Researcher: The target is a phosphodiesterase from Actinomycetota, possibly a single domain: MPDNPARSAQAATDLWSDVERSGYYPELMADALRAAIGSDDILAHVVHQETTIDDDMGIRRHVTVLVATPARLVVCHTDEHPPAEGHPYPHATTTTEVVPISRITSVALTTTVANPAAYVPGAACREATLVIGWGAVGHLDLEPASCGDENCEADHGYTGTMSADDLSLRVSEDGDGPAVVAQVLHFAGVVSEAASRART

The starting binder is a nanobody, numbered sequentially along its chain: QVQLVESGGGMVQPGGSLRLSCAASGFTSSNYIDSWVRRAPGKGPEWVSDINSDGSGIWYADSVKGRFTISRDNAKNTLYLQMNSLKPEDTALYYCARIEPNGYPISDHWGQGTQVTVSS

Backbone model:
Amino acid sequence: MPDNPARSAQAATDLWSDVERSGYYPELMADALRAAIGSDDILAHVVHQETTIDDDMGIRRHVTVLVATPARLVVCHTDEHPPAEGHPYPHATTTTEVVPISRITSVALTTTVANPAAYVPGAACREATLVIGWGAVGHLDLEPASCGDENCEADHGYTGTMSADDLSLRVSEDGDGPAVVAQVLHFAGVVSEAASRART
Amino acid sequence: QVQLVESGGGMVQPGGSLRLSCAASGFTSSNYIDSWVRRAPGKGPEWVSDINSDGSGIWYADSVKGRFTISRDNAKNTLYLQMNSLKPEDTALYYCARIEPNGYPISDHWGQGTQVTVSS
Repeated sequence: MPDNPARSAQAATDLWSDVERSGYYPELMADALRAAIGSDDILAHVVHQETTIDDDMGIRRHVTVLVATPARLVVCHTDEHPPAEGHPYPHATTTTEVVPISRITSVALTTTVANPAAYVPGAACREATLVIGWGAVGHLDLEPASCGDENCEADHGYTGTMSADDLSLRVSEDGDGPAVVAQVLHFAGVVSEAASRART
Repeated sequence: QVQLVESGGGMVQPGGSLRLSCAASGFTSSNYIDSWVRRAPGKGPEWVSDINSDGSGIWYADSVKGRFTISRDNAKNTLYLQMNSLKPEDTALYYCARIEPNGYPISDHWGQGTQVTVSS
């Protein structure tokens, strides 16, 4: 838990700096995050980016922002979509999930270190996978299957995604940098502590 | 006129190294996310790496983690990709791109690319 207001203010400054640095609709993301966070102190955050490319050389960026407050876990994800009928420019869809800390049922952190025989206490983690669960009921979303091309019109039948009430995030030093790995490790600890307290 | 020009490709044996460059000209600022993308023969395009405008954010595809290093020099308006421990599957035409900070419009300047061929 935060020990003083100065640490909370620095955590907020760090969040907004990382959102700006992502370079992916930073004002759009910030507005969504502020609405979800409200007046809560910011305890920890993660800003994680993925980039994909479609068959037409269209670069698509996917940014996920996680924020932990004493009361809530905020998951904010923005996706850009190409122009569509009635929309002559790309559009963005921002999904903001706000989960009460008391609903969090599990925090699983898997870490990987290289050369364990040479491990030194406190050594940097090379890879981390964070899984946070907050629901007992999964959701199944069915949608038309595709070949991975958003513009493909062929009928591929249906594919399903099981939308459990959870979050899964994998980061690595080589892929995301040591700062993002450190954010995930810290975030996991903060959420775990907050969830533990809320359940009592 | 804004322009991106890739260079530094060539033929190399497995395990070798190459350094790609992407020279940017005509841009009035360096406030972009720069990206490397590759297209292997007979395959669709594959994103390789991104770097944000001040170099503090760097991202890699799983296929190149630990082997490739992206960097940029804003004073020279040049983007780099250091490729080590090259494998035959790295054979591809490599392109650079600039991505607007707000995600649109994506730069429509794709050079002709620079060919990397890894074979024994």

How does it sit?

Modeller: All structures and outcomes here are computed, and none is confirmed by measurement. The binder's framework residues Val37, Pro45, Trp47, Tyr95 and Trp110 cover a largely hydrophobic patch around target Thr51, Ile53, Met57 and Ile59, while binder Asp62 forms a salt bridge with target Arg170. In CDR2, Asp50 hydrogen-bonds to target Gln49 and Thr51. CDR1 and CDR3 meet target Gly23 and Arg61.

Researcher: Would the binder swaps Trp59 to Asn, Pro101 to Met and Asn102 to Trp be a gain or a loss?

Modeller: A predicted loss. Trp59 rests against target Gln49, and Pro101 shares a backbone hydrogen bond with target Tyr25, which Asn102 only grazes. The variant has no reliable pose, so no single swap can be blamed.

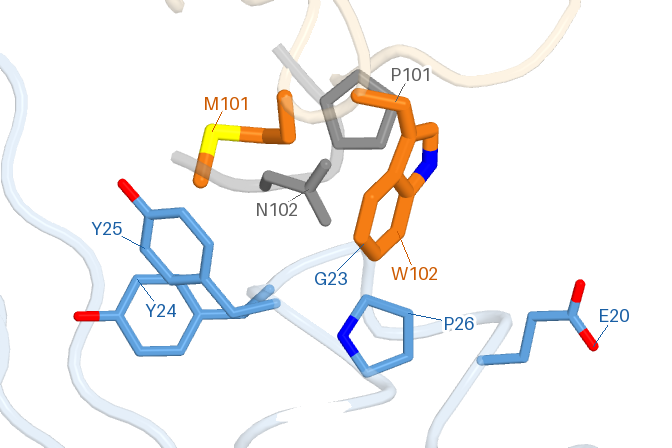
Pro101 to Met and Asn102 to Trp near target Gly23 and Tyr25, with old side chains gray, new ones orange and target residues blue. These views use one predicted model apiece and draw its polar contacts as dashes; the text counts only contacts that most of the models share.

Researcher: Up, down or flat: how does Ile99 to Leu affect binding?

Modeller: Flat, by prediction, so the parent sequence stays. This CDR3 residue keeps its packing against target Ile59 and loses Arg61, while binder Tyr104 picks up target Pro83. A similar hydrophobic side chain seems tolerated.

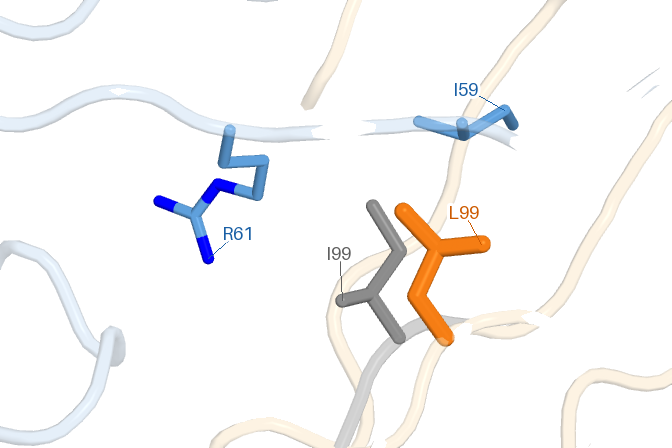
Ile99 to Leu beside target Ile59 and Arg61.

Researcher: Do Asp50 to Ser, Pro101 to Glu and Gly103 to His damage the interface?

Modeller: Yes, predicted binding suffers greatly. Shorter serine may miss Asp50's hydrogen bonds, and the other swaps alter CDR3 beside target Tyr25. Without a dependable pose, the cause stays open.

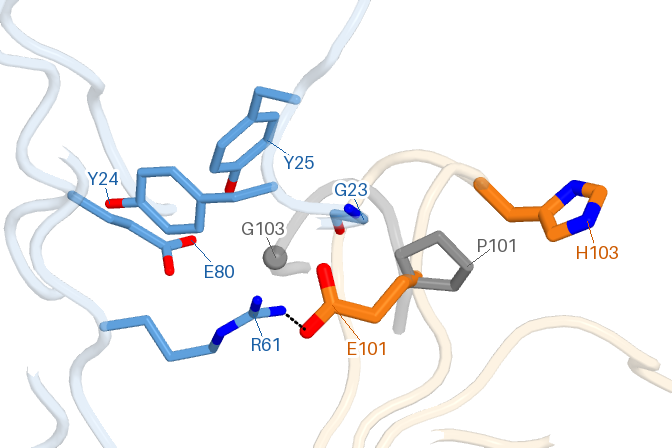
Pro101 to Glu and Gly103 to His near target Tyr25 and Glu80.

Researcher: Are Ser56 to Gln, Asn102 to Val and Gly103 to Val bad news for binding?

Modeller: Yes, the prediction is bad news. Ser56 only brushes target Arg21, and the other two brush target Tyr25. Branched valines might restrict CDR3's shape, but the variant cannot be placed confidently.

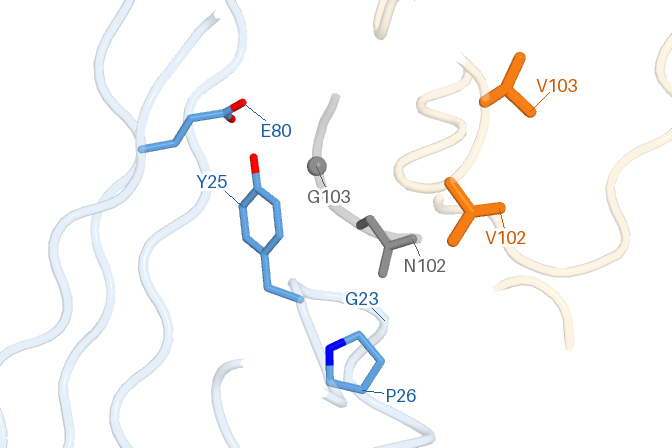
Asn102 to Val and Gly103 to Val, laid onto the earlier pose, near target Tyr25 and Pro26.

Researcher: Do Ile33 to Met, Ile99 to Gly and Ser107 to Glu reduce affinity?

Modeller: No, predicted affinity increases, and this becomes the parent sequence. In CDR1, Met33 keeps target Arg61 but leaves Gly23. Gly99 gives up isoleucine's packing, and position 107 has no steady contact either way. Binder Asp50 gains a salt bridge to target Arg61, while Pro101 loses its backbone bond. The bridge may explain the gain, but no swap earns the credit alone.

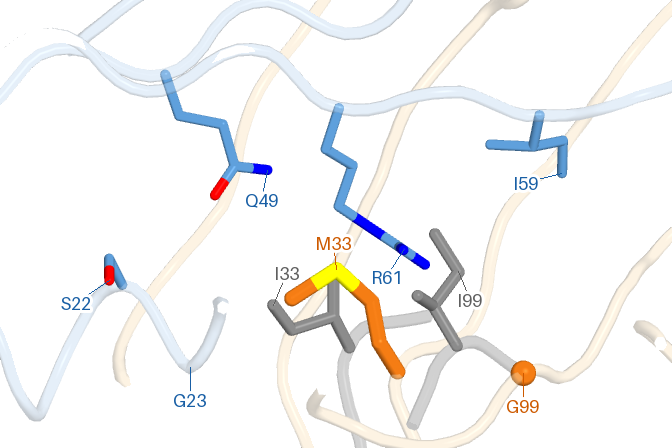
Ile33 to Met and Ile99 to Gly near target Gly23, Ile59 and Arg61.

Researcher: Do Gly57 to Tyr and Glu100 to Gln give the target a stronger partner than the parent sequence?

Modeller: No, a far weaker one is predicted, with no trustworthy pose. Binder Gly57 skims target Arg21, and Glu100 makes no lasting contact. A ring might crowd CDR2, though the contacts cannot settle that.

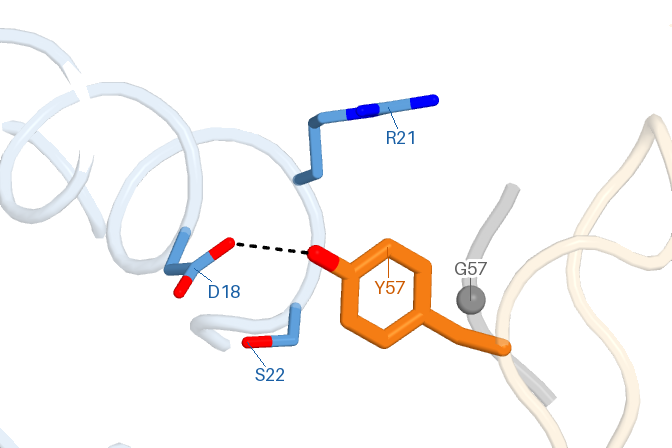
Gly57 to Tyr near target Asp18, Arg21 and Ser22.

Researcher: Would Trp59 to His be a gain or a loss?

Modeller: A computed loss. Histidine still lies against target Gln49, but binder Asp50 stops packing against target Thr51. The larger tryptophan ring probably supports this part of CDR2 better.

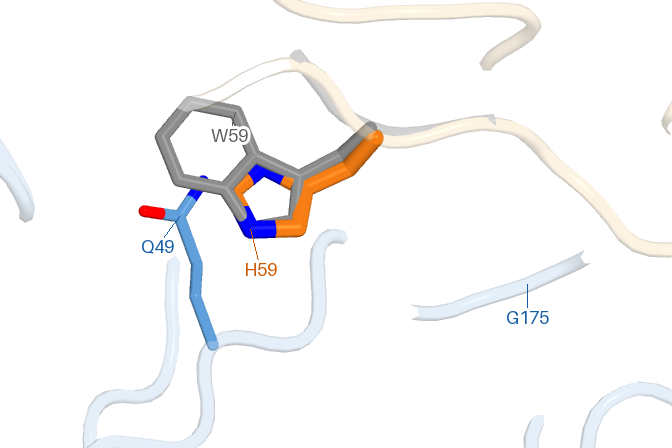
Trp59 to His near target Gln49 and Gly175, with the old binder laid onto the new pose.

Researcher: Up, down or flat for Asn52 to Trp?

Modeller: Far down, by prediction. Asn52 in CDR2 hydrogen-bonds to the backbone of target Arg21, and the variant finds no convincing placement. Tryptophan may be too bulky beside that helix.

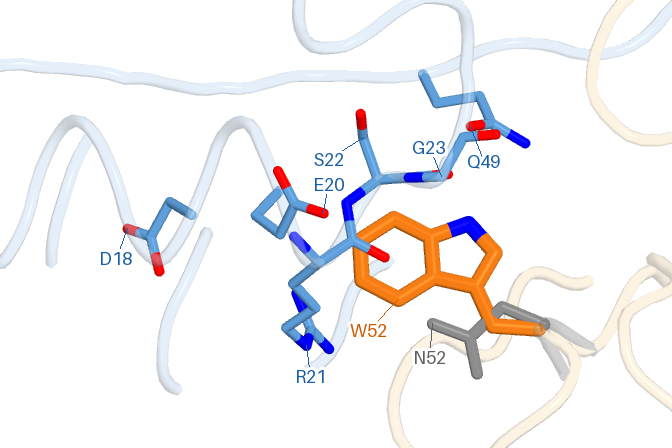
Asn52 to Trp, laid onto the earlier pose, near target Arg21 and Ser22.

Researcher: Does Gly103 to Ser damage the interface?

Modeller: No, it is predicted to benefit binding, and it joins the parent sequence. Glycine grazes target Tyr25 and Glu80, whereas serine has no steady contact, so the effect may come through CDR3's shape. Target Arg61 trades its salt bridge from binder Asp50 to Asp108, and binder Asn52 loses its hydrogen bond.

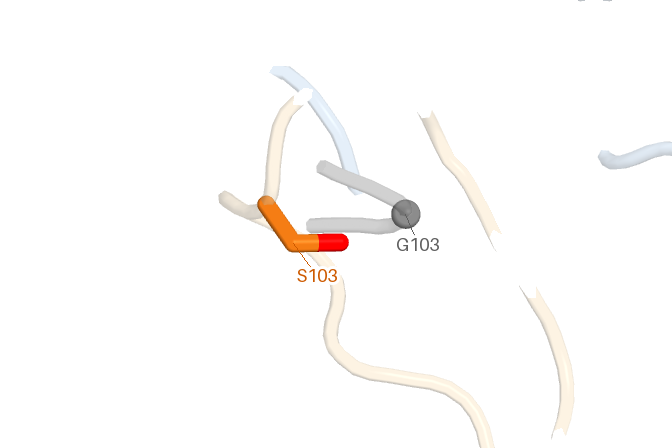
Gly103 to Ser, with the old binder laid onto the new pose and no target residue close enough to draw.

Researcher: Are Asn52 to Trp and Ser56 to Gln bad news?

Modeller: Yes, very bad news for predicted binding, and the pose is uncertain. Both original residues only brush target Arg21. With Asn52's hydrogen bond already absent, crowding again looks plausible, though Gln56 may contribute.

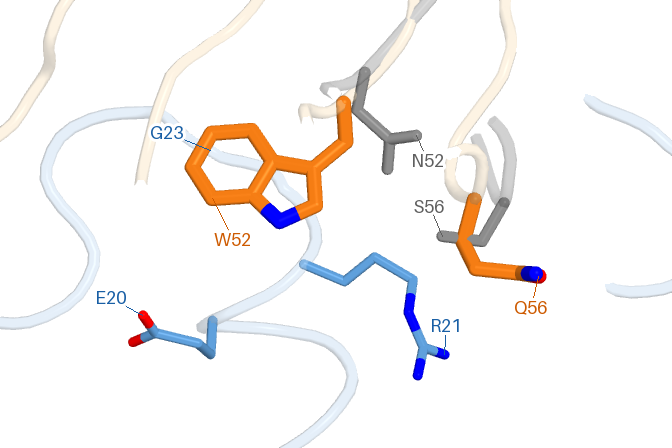
Asn52 to Trp and Ser56 to Gln near target Glu20, Arg21 and Gly23.

Researcher: Does Asp50 to Thr reduce affinity?

Modeller: No, predicted affinity seems steady, and the parent sequence keeps aspartate. Threonine loses the hydrogen bond and packing with target Thr51. Perhaps in compensation, binder Asn52 and Pro101 regain their bonds to the target backbone, and Ser56 settles against target Arg21.

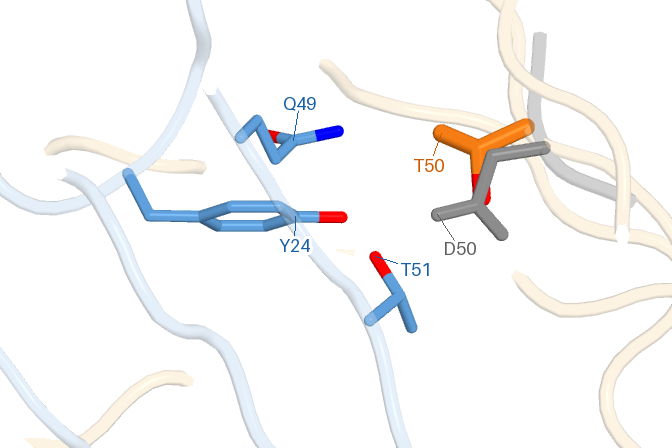
Asp50 to Thr beside target Tyr24, Gln49 and Thr51.

Researcher: Does Gly99 to Trp give the target a stronger partner?

Modeller: No, a much weaker one is expected. Glycine just reaches target Arg61, and the variant has no reliable pose. Since isoleucine and leucine fit in earlier designs, tryptophan may exceed the available room.

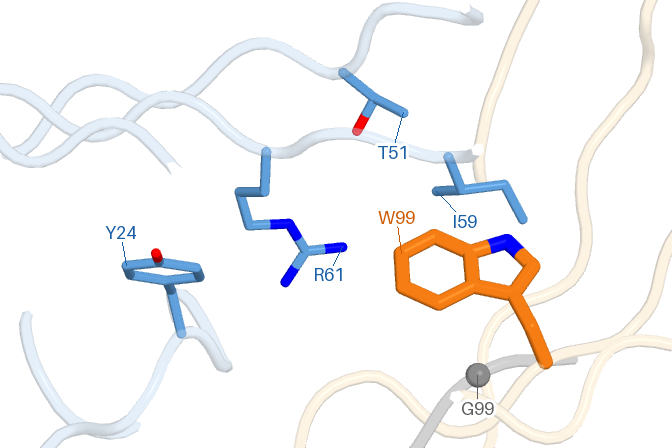
Gly99 to Trp near target Tyr24, Ile59 and Arg61.

Researcher: Would Asp108 to Gln be a gain or a loss?

Modeller: A predicted loss. Both side chains pack from CDR3 against target Ile59, but neutral glutamine cannot keep the salt bridge with target Arg61. Binder Asp50 takes it back and other contacts return, apparently without making up the difference.

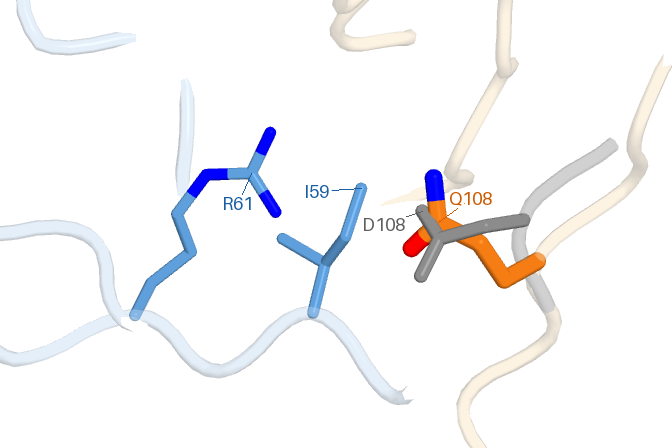
Asp108 to Gln beside target Ile59 and Arg61.

Researcher: Up, down or flat for Ile58 to Ala with Pro101 to Leu?

Modeller: Far up in predicted binding, and both enter the parent sequence. Position 58 grazes target Gly175 and Asp176 either way. Pro101 rests on target Tyr24, while leucine covers Gly23 too. Binder Asp50 gains a hydrogen bond to target Tyr24, binder Tyr104 meets target Tyr25, and binder Pro105 shifts from target Tyr89 to Pro90. Hydrophobic leucine may seat the loop better against the tyrosines, though its effect is not isolated.

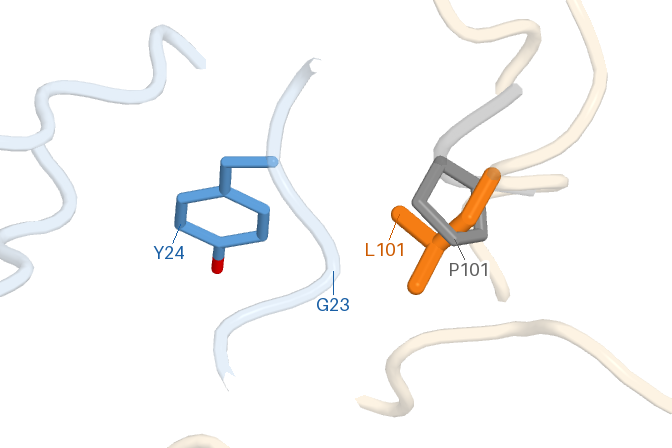
Pro101 to Leu beside target Gly23 and Tyr24.

Researcher: Do Trp59 to Lys, Ala97 to Ser and Ile106 to Trp damage the interface?

Modeller: Yes, modelled binding suffers badly. Positions 59 and 97 keep their contacts. In CDR3, Ile106 packs against target Tyr25 and Arg61 and makes a backbone hydrogen bond to Tyr25, whereas tryptophan lies on target Pro90. Other contacts with target Tyr24 and Tyr25 also disappear, suggesting a displaced loop, although any of the swaps could contribute.

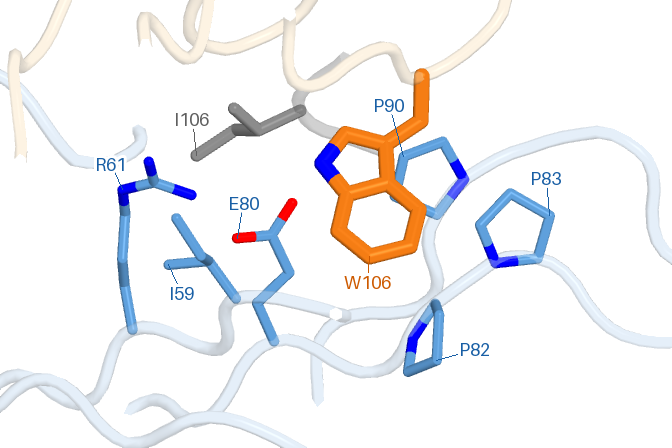
Ile106 to Trp near target Arg61, Pro83 and Pro90, with the old binder laid onto the new pose.

Researcher: Are Ile106 to Trp and Asp108 to Glu bad news?

Modeller: Yes, predicted binding falls sharply. Trp106 again leaves target Tyr25, now for Pro83 and Pro90. Glu108 packs against target Ile59 and bonds to its backbone, but lacks the salt bridge. Keeping the charge seems insufficient, at least alongside Trp106.

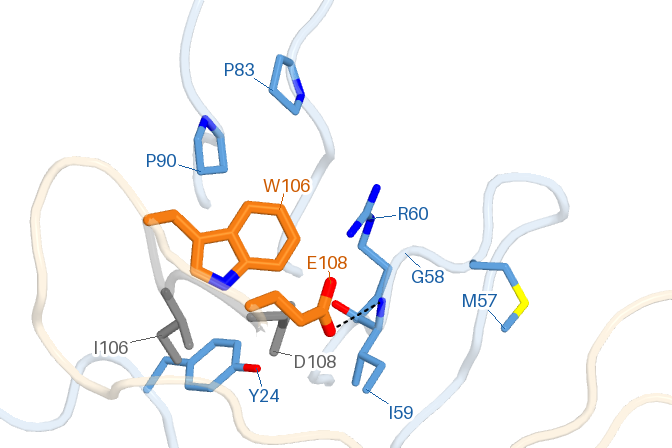
Ile106 to Trp and Asp108 to Glu near target Ile59, Pro83 and Pro90.

Researcher: Do Ser53 to Trp and Asp108 to Tyr reduce affinity?

Modeller: Yes, computed affinity decreases. Binder position 53 has no steady contact either way. Tyr108 keeps target Ile59 but loses the Arg61 bridge, and binder Met33, Asp50 and Leu101 lose contacts with target Tyr24. The missing charge plausibly matters, as with glutamine.

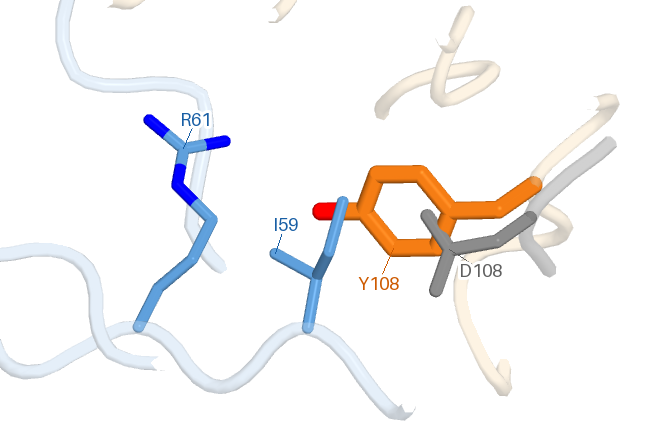
Asp108 to Tyr beside target Ile59 and Arg61.

Researcher: Which design is best overall?

Modeller: The one carrying Ile33 to Met, Ile58 to Ala, Ile99 to Gly, Pro101 to Leu, Gly103 to Ser and Ser107 to Glu. It is predicted to bind far better than the start, with a confidently modelled interface.

Its sequence is: QVQLVESGGGMVQPGGSLRLSCAASGFTSSNYMDSWVRRAPGKGPEWVSDINSDGSGAWYADSVKGRFTISRDNAKNTLYLQMNSLKPEDTALYYCARGELNSYPIEDHWGQGTQVTVSS

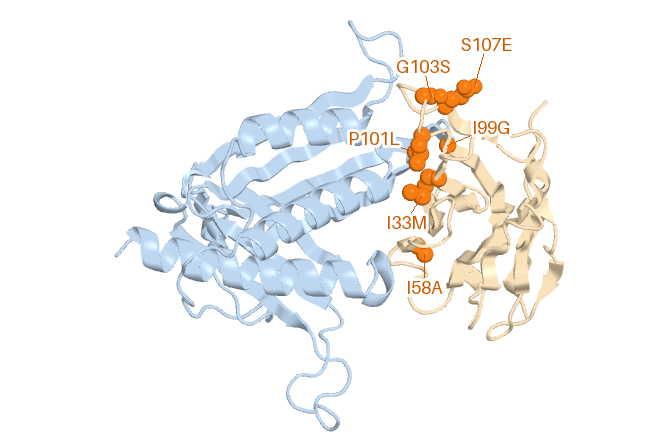
The final complex, with the target pale blue, the binder pale orange and side chains that differ from the start as orange spheres.

Researcher: What does this target want from a binder?

Modeller: The predictions favor hydrophobic binder residues, Met33, Leu101, Tyr104 and Ile106, around target Tyr24 and Tyr25, with binder Asp108 pairing with target Arg61. The framework retains its hydrophobic cover over target Ile53, Met57 and Ile59 and its salt bridge to target Arg170, though no swap tests these. In CDR2, the predictions prefer tryptophan at 59, while 50 tolerates threonine in an earlier parent sequence. They argue against tryptophan at binder 52 or 99, probably at 106 too, and against removing the negative charge at 108.